Design review: a 72-residue minibinder for a bacterial PH domain-containing protein

Target, a PH domain-containing protein from Bacteria: MALRDKMRESAQPFLSPGETITQVIGAQTASQYVAAFAGVFVFLGLNRYRILAVTSHRILVLDAGPASMKKARSVVTELPRATRLGPGTGVWHVLPVANEKLRIHRRFFKDIEAADAVLAGR
Starting binder, the first working design: NILKKKLKTALIYDILFLLLQFLSIEEVEKLKAKAEGDDDDDDDKSQMTQIFIQFLEVALEKKKKAKKAKQQ

Structure prediction before any mutation:
């Protein structure tokens, strides 16, 4: 099962009846530079993976824990669906969410672009 | 012991990151391509593979920045 399929499946229990997911976007709370400058052990201790589940009427920010982004564990917060997620440039995009910064790797830029494109048609 | 294994792995990656400083831009790009595979933005890579790719990206950024500075 591919990564996005695992993320999508794990997010289902957090949805309301009739709510559907259009995109899943993986993120991490620690900067990509933490392991390089402070060491891998510090990165492992500080980092949490997040899943952004873009749905028919909101964006759920789900915690995926310290090991991988493949399985949503709990709801951290939610964002209005109208929230613009990108554009992403370079290798890492920083999205401020509540009191943290979510780092989104370019592997998910197509997903944030697709989610934002719906907003442009409004 | 899971914690002890994670500490050994973290130390190994810290040593590998230091060693990357001695590789050329081209060598690091080849390593990154190999670690990414055929590239599939949807590959379910292990945590350690993702951290390694993250290291390679930081190393490339530093090396390209240093090269640009010397050319000026």
């Amino acid at each position: 099962m591919a990564l996005r399929d695992k993320m999508r499946e794990s997010a289902q229990p957090f949805l309301s009846p009739g709510e559907t997911i259009t995109q899943v976007i993986g993120a991490q709370t620690a900067s990509q530079y933490v392991a390089a400058f402070a060491g891998v052990f510090v990165f492992l201790g500080l980092n949490r993976y997040r899943i952004l589940a873009v749905t028919s009427h909101r964006i759920l920010v789900l915690d995926a824990g310290p090991a991988s982004m493949k399985k949503a564990r709990s709801v951290v917060t939610e964002l209005p669906r109208a929230t613009r997620l990108g554009p992403g440039t370079g290798v890492w995009h920083v999205l401020p969410v509540a009191n943290e910064k979510l780092r989104i790797h370019r592997r998910f830029f197509k997903d944030i672009e697709a989610a934002d494109a719906v907003l442009a048609g409004r | 012991n899971i914690l002890k294994k994670k500490l050994k792995t973290a130390l190994i990656y810290d040593i590998l990151f230091l060693l990357l400083q001695f590789l050329s831009i081209e060598e690091v790009e080849k390593l990154k391509a190999k670690a990414e595979g055929d590239d599939d933005d949807d590959d379910d890579k292990s945590q350690m593979t993702q951290i390694f790719i993250q290291f390679l990206e930081v190393a490339l950024e530093k090396k390209k920045k240093a090269k640009k500075a010397k050319q000026q």

Every structure and every binding outcome below is computed, and none has been measured. Whether any of these designs binds in reality is unknown.

The site on the target joins three kinds of surface. An oily helical patch runs through Ala35, Ala36, Val40, Phe41, Phe43 and Leu44. Beside it lies a basic area with Arg4, Lys6, Arg106 and Arg107. A more polar edge holds Gln28, Tyr33, Trp92 and His105, with Pro66 and Ala67 in a loop nearby.

The starting binder has three helices. Leu7, Ala10, Asp14 and Phe17 of helix 1 and Ile51, Phe55 and Val58 of helix 3 face the oily patch. The acidic loop, Asp38 to Asp44, meets the basic area. Gln47, Gln54, Glu57 and Glu61 of helix 3 make polar contacts. Each round makes three swaps at once in the working design, which changes only when a variant outranks it.

Round 1. The swaps are glutamate in place of Lys32 (helix 2), glutamate in place of Asp41 (acidic loop) and tryptophan in place of Gln47 (start of helix 3). The result is a poorer predicted binder, and the working design stays. Before the swaps, Lys32 sits near the target's like-charged Arg106, Asp41 bonds through its backbone to Arg4 and Arg107, and the Gln47 side chain bonds to the backbone of Pro66. The model finds no trustworthy placement for the variant, so its new contacts can't be read. Tryptophan's bulk in place of a hydrogen-bonding glutamine may contribute.

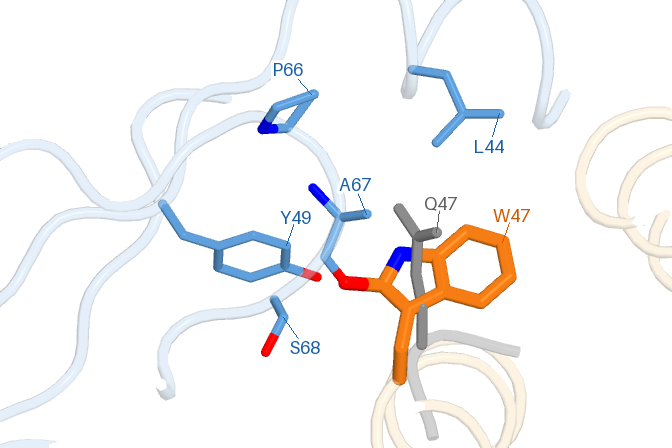
Tryptophan in place of the binder's Gln47, near the target's Leu44, Tyr49, Pro66, Ala67 and Ser68; the old side chain is gray, the new one orange and the target blue. In every panel, a dashed line is a polar contact in that particular model; the description keeps to bonds found in a majority of the models.

Round 2. Phenylalanine replaces Leu7 (helix 1), glutamate replaces Asp43 (loop) and methionine replaces Lys62 (late helix 3). This set is more likely to bind, by the model, and becomes the working design. Lys62 had no steady partner, whereas Met62 rests against the target's Phe37, which Val58 now touches too. Glu43 keeps the backbone hydrogen bond to Arg107. Phe7 only grazes Phe41, which Leu7 had packed against. The likeliest help is an oily side chain meeting an oily one at Phe37, though the swaps were not separated.

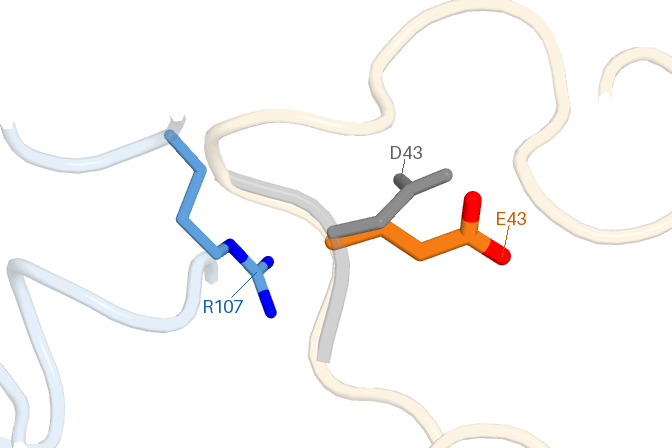
Glutamate in place of the binder's Asp43, beside the target's Arg107.

Round 3. The swaps are phenylalanine in place of Leu11 and asparagine in place of Asp14, both in helix 1, and leucine in place of Phe55 in helix 3. Together they are predicted to be strongly beneficial, and the working design takes them on. Phe11 gains contact with the target's Phe41, where Leu11 had no steady contact. The Asn14 side chain bonds to the backbones of Ala35 and Val40; Asp14 reached only Val40. Leu55 still covers Ala35 and Ala36 but gives up Val40. Added aromatic surface against Phe41 is a plausible contributor, but no single swap can claim the gain.

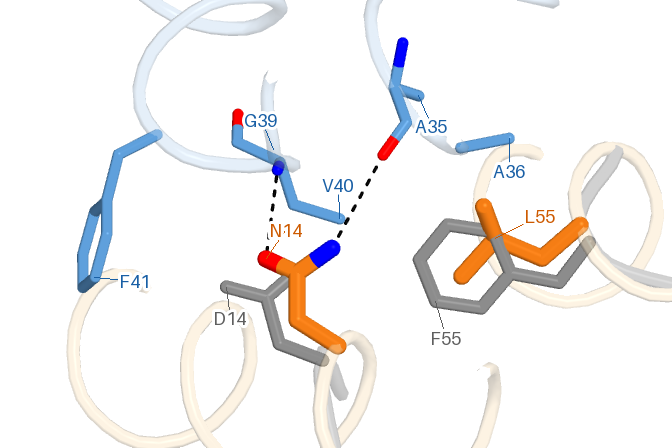
Asparagine in place of Asp14 and leucine in place of Phe55 on the binder, with the target's Ala35, Ala36, Gly39, Val40 and Phe41.

Round 4. Methionine goes in place of Phe17 (helix 1), tryptophan in place of Asp42 (loop) and threonine in place of Gln54 (helix 3). The variant is a far poorer predicted binder, so the working design is unchanged. Phe17 had covered Ala36 and Phe37, Asp42 had formed a salt bridge with Arg4, and Gln54 had bonded to Gln28 while lying against Gln32, Phe43 and Trp92. No dependable pose emerges to show what replaces them. Loss of the negative charge facing Arg4 is one likely cost.

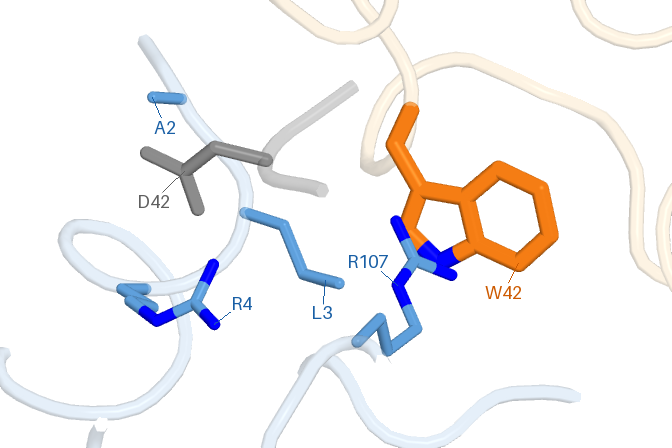
Tryptophan in place of the binder's Asp42, with the variant laid onto the earlier design's pose, near the target's Ala2, Leu3, Arg4 and Arg107.

Round 5. Isoleucine replaces Leu16 (helix 1), leucine replaces Lys32 (helix 2) and asparagine replaces Gln50 (helix 3). The model rates this a better binder, and all three swaps are carried forward. The contacts hardly say why. Position 16 has no steady target contact before or after, Leu32 merely brushes Arg106, and Asn50 keeps a light touch on Arg107 while losing the one on Met69. The cause is left open.

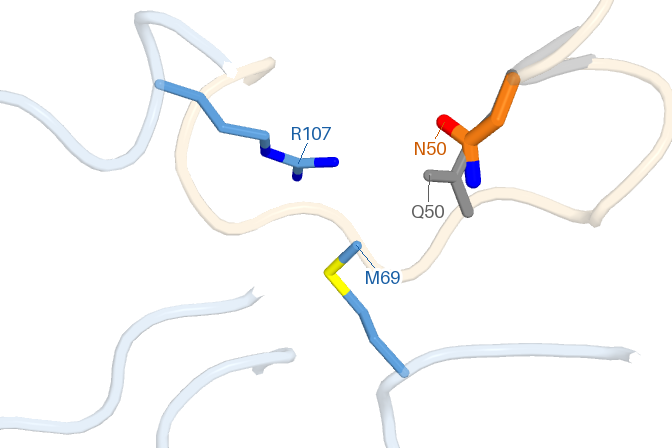
Asparagine in place of the binder's Gln50, near the target's Met69 and Arg107.

Round 6. Arginine is placed at Phe7 (helix 1), glutamate at Gln47 and methionine at Val58 (both helix 3). This combination is much less likely to bind, by the model, and is dropped. Phe7 had packed on the target's Phe41, Gln47 had held the backbone of Pro66, and Val58 had nestled among Gln32, Tyr33, Ala36 and Phe37. The variant's pose is too uncertain to read. A charged arginine is probably a poor match for the oily surface around Phe41.

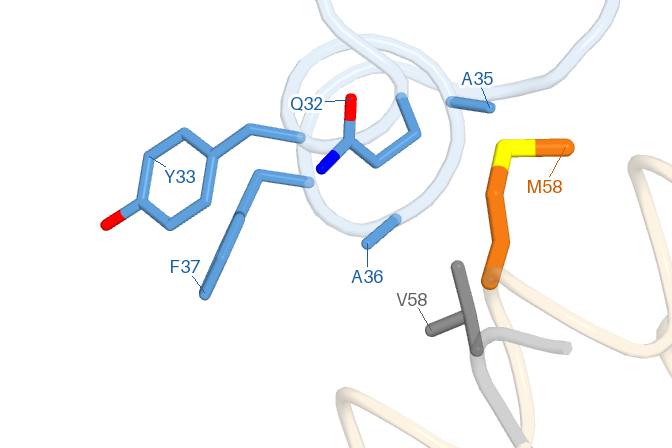
Methionine in place of the binder's Val58, among the target's Gln32, Tyr33, Ala35, Ala36 and Phe37.

Round 7. All three swaps fall in helix 3: leucine in place of Gln47, leucine in place of Glu57 and aspartate in place of Glu61. They are predicted to be highly deleterious, and the working design stands. Leu47 gains oily contact with Leu44 and Tyr49 but loses the bond to Pro66's backbone. Leu57 touches Val91, Trp92 and His105 without Glu57's hydrogen bond to His105. Asp61 still bonds to Tyr33. Packing is therefore not scarce here; the lost polar bonds may matter more.

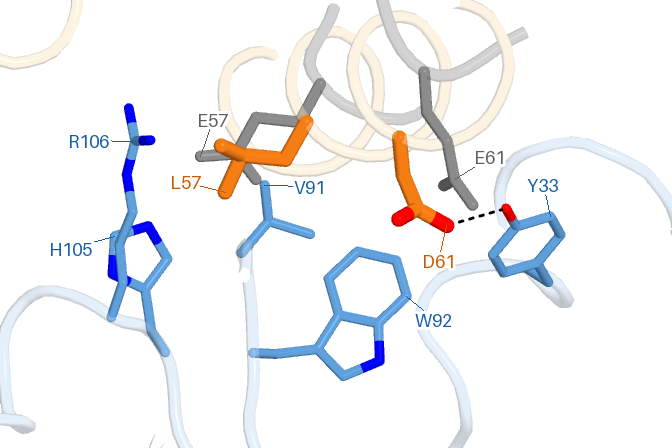
Leucine in place of Glu57 and aspartate in place of Glu61 on the binder, with the target's Tyr33, Val91, Trp92, His105 and Arg106.

Round 8. Glutamine replaces Asp40 and tyrosine replaces Asp41 in the loop, while phenylalanine replaces Ile51 in helix 3. The outcome is a far poorer predicted binder, and nothing is kept. Both loop positions retain their backbone hydrogen bonds, and Tyr41 even adds side-chain bonds to Arg4 and Asp111. Phe51, however, loses Leu44, and Asn14 loses its bond to Ala35's backbone. Removing two negative charges beside Arg4 and Arg107 may outweigh the new tyrosine contacts.

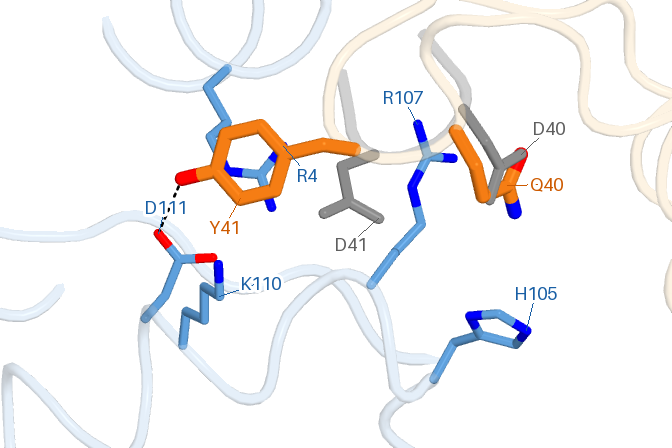
Tyrosine in place of Asp41 and glutamine in place of Asp40 on the binder, near the target's Arg4, His105, Arg107, Lys110 and Asp111.

Round 9. Tyrosine takes the place of Asn14 (helix 1), glutamate of Asp41 and glutamine of Asp42 (both loop). By the model this variant is much less likely to bind, and the working design holds. Tyr14 has no steady target contact, so both of Asn14's backbone bonds vanish. Glu41 keeps its backbone bond to Arg4 but not to Arg107, and Gln42 keeps only the backbone pairing with Leu3. Phe7 and Phe17 also lose packing. Neutral glutamine cannot replace aspartate's salt bridge to Arg4, a likely part of the loss.

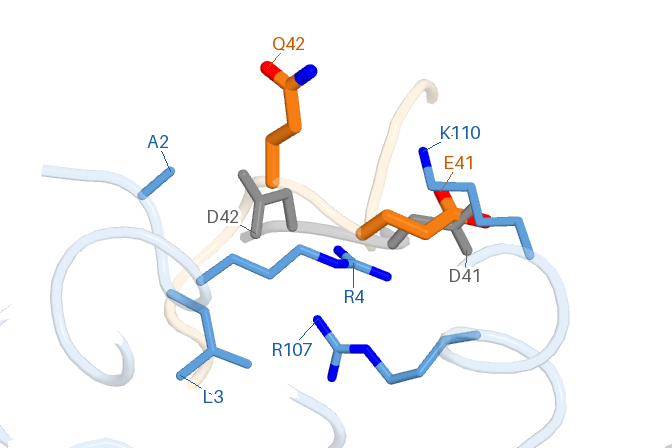
Glutamine in place of Asp42 and glutamate in place of Asp41 on the binder, near the target's Ala2, Leu3, Arg4, Arg107 and Lys110.

Round 10. Glutamate replaces Tyr13 (helix 1), glycine replaces Asp41 and leucine replaces Asp42 (both loop). The set is predicted to be severely deleterious and goes no further. Position 13 only skims Val40 either way. Gly41 loses the backbone bonds to Arg4 and Arg107. Leu42 packs on Leu3, Arg4, Arg107 and Phe108, yet the salt bridge to Arg4 is gone. Here too, oily contact seems a weak substitute for charge in this basic area.

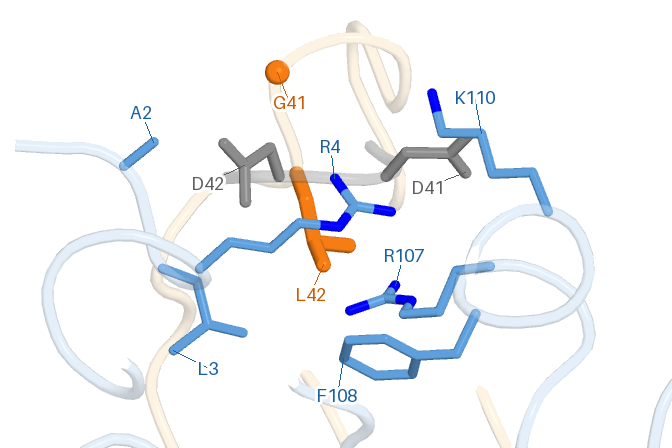
Leucine in place of Asp42 and glycine in place of Asp41 on the binder, near the target's Ala2, Leu3, Arg4, Arg107, Phe108 and Lys110.

Round 11. The swaps are arginine in place of Lys6 (helix 1), phenylalanine in place of Gln54 and arginine in place of Glu57 (both helix 3). This is a far poorer predicted binder, and the working design remains. Lys6 had no steady contact to lose. Gln54 had bonded to Gln28, and Glu57 to His105. The new contacts can't be trusted, because the model does not settle on a pose. Phenylalanine cannot make glutamine's side-chain hydrogen bond, which may be part of the cost.

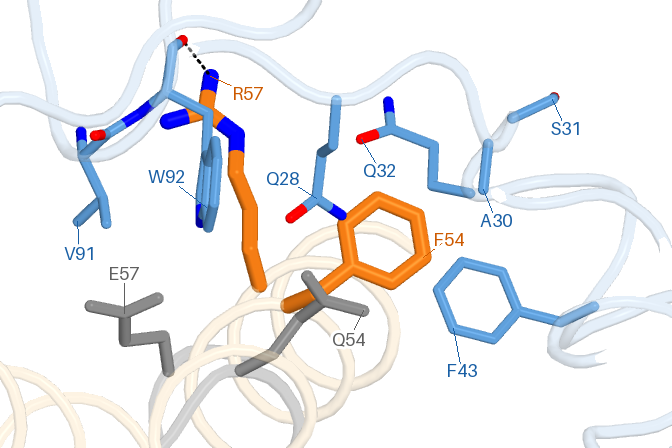
Phenylalanine in place of Gln54 and arginine in place of Glu57 on the binder, near the target's Gln28, Ala30, Ser31, Gln32, Phe43, Val91 and Trp92.

Round 12. Glutamate replaces Asp41, arginine replaces Asp44 (both loop) and isoleucine replaces Glu61 (helix 3). The model gives a much poorer binder, so the swaps are discarded. The whole binder shifts on the target. Asp44's salt bridges to Lys6 and Lys70 disappear, Glu41 only skims Met1, Ala2 and Lys6, and Ile61 has no hydrogen bond to Tyr33. Asn14's bonds go as well, despite new packing by the binder's Leu3 and Lys6. Arginine near those lysines probably brings repulsion where there was attraction.

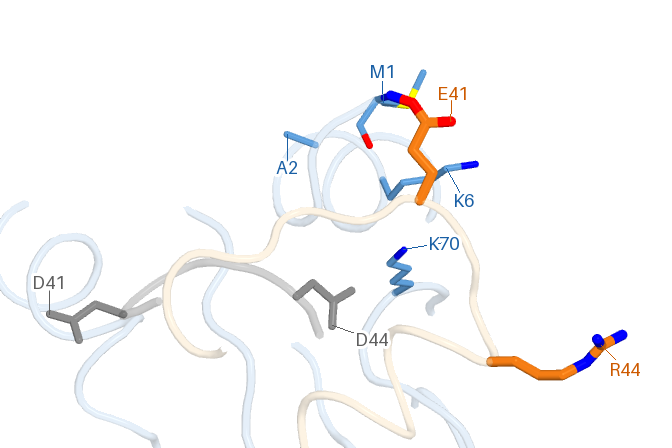
Glutamate in place of Asp41 and arginine in place of Asp44, with the old binder laid onto the new pose, near the target's Met1, Ala2, Lys6 and Lys70.

Round 13. Leucine goes in place of Ala10 (helix 1), alanine in place of Glu36 (helix 2) and asparagine in place of Gln47 (helix 3). It is a poorer predicted binder, though not drastically so, and the working design stays. Leu10 reaches Leu44 but leaves Val40. Asn47 trades the bond to Pro66's backbone for one to Tyr49. Asn14 loses its hold on Ala35 and Gly39. Ala36 cannot form Glu36's salt bridge with Arg106, a reasonable partial explanation.

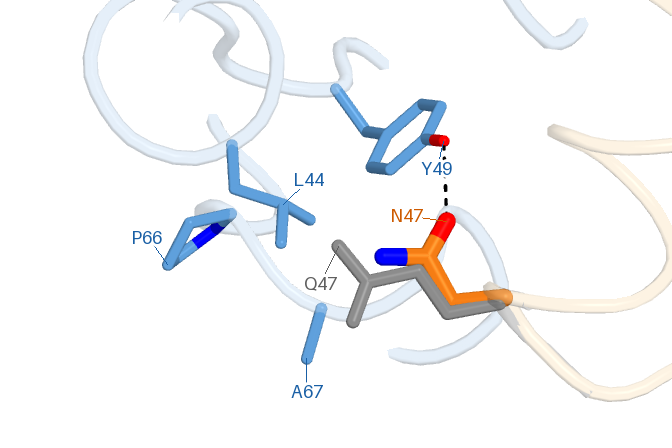
Asparagine in place of the binder's Gln47, near the target's Leu44, Tyr49, Pro66 and Ala67.

Round 14. Leucine replaces Asn14 (helix 1), while methionine replaces Gln47 and alanine replaces Met48 (both helix 3). The variant is less likely to bind, by the model, and is set aside. Leu14 makes no steady contact, and Met47 packs on Leu44 and Ala67 without holding Pro66's backbone. Met48 had barely reached Val40, and Ala48 does not. Phe7, Ala10 and Ile51 each lose some packing. Leucine's inability to hydrogen-bond through its side chain likely hurts at position 14.

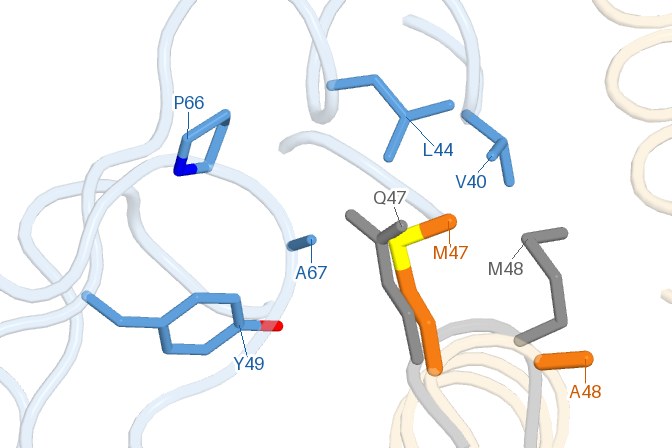
Methionine in place of Gln47 and alanine in place of Met48 on the binder, near the target's Val40, Leu44, Tyr49, Pro66 and Ala67.

Round 15. Alanine stands in for Phe17 (helix 1), arginine for Glu57 and lysine for Met62 (both helix 3), the last restoring the starting residue. Predicted binding is far poorer, and the working design is untouched. Phe17 and Met62 had both packed on Phe37, and Glu57 had bonded to His105. The variant has no reliable pose. Alanine's small side chain probably leaves some of Phe17's oily contact unfilled.

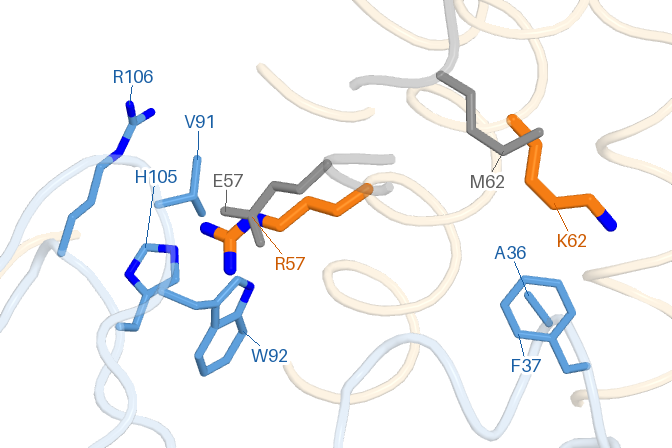
Arginine in place of Glu57 and lysine in place of Met62 on the binder, near the target's Ala36, Phe37, Val91, Trp92, His105 and Arg106.

Round 16. Glutamate replaces Asp40 (loop), serine replaces Leu55 and aspartate replaces Glu61 (both helix 3). The trio is predicted to be strongly deleterious and is not adopted. Glu40 loses the firm backbone bond to Arg107, Ser55 hardly meets Ala35, and Asp61 only grazes Tyr33. Asn14 and Phe17 lose contacts too. Serine is smaller and more polar than leucine, so it likely covers the alanines poorly.

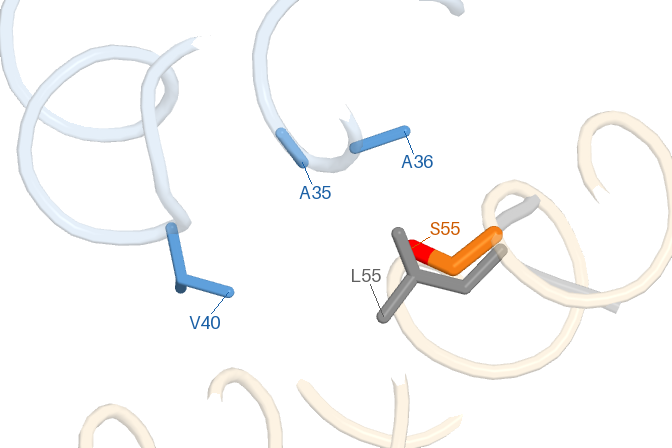
Serine in place of the binder's Leu55, near the target's Ala35, Ala36 and Val40.

The best design overall is the one set in round 5. The model ranks it far above the starting binder and is confident of its interface.

Final design: NILKKKFKTAFIYNIIFLLLQFLSIEEVEKLLAKAEGDDDDDEDKSQMTNIFIQLLEVALEMKKKAKKAKQQ

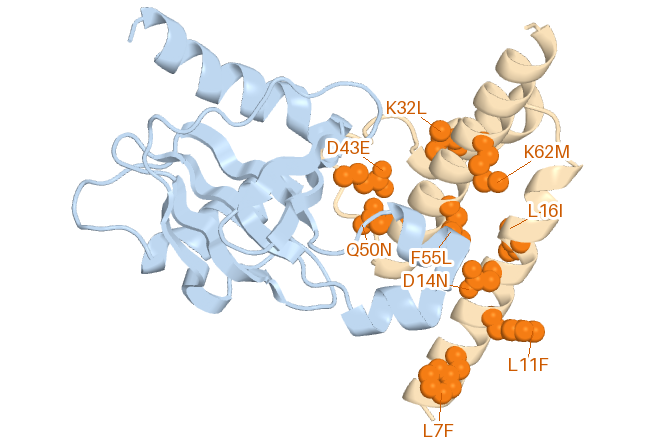
The whole final complex, with the target in pale blue, the binder in pale orange and the side chains that differ from the start as orange spheres.

What this target wants, as the predictions have it, is a binder that matches each surface in kind. Since swaps always came in threes, these lessons are leanings, not proofs.

Against the basic area, the predictions favor keeping aspartate at 41, 42 and 44, facing Arg4, Arg107, Lys6 and Lys70. Every set that changed one of them ranked lower, including those with glutamate at 41. Glutamate was accepted at 43, where the backbone makes the contact.

Against the oily patch, they favor phenylalanine at 7, 11 and 17, isoleucine at 51, leucine at 55, valine at 58 and methionine at 62. Polar, charged or undersized replacements here are best avoided.

Along the polar contacts, they favor asparagine at 14, glutamine at 47 and 54, and glutamate at 57 and 61. Five different replacements at 47 all sat in losing sets, including oily ones that gained packing. More contact alone is therefore a poor guide: a new side chain should also keep the hydrogen bonds and salt bridges already in place.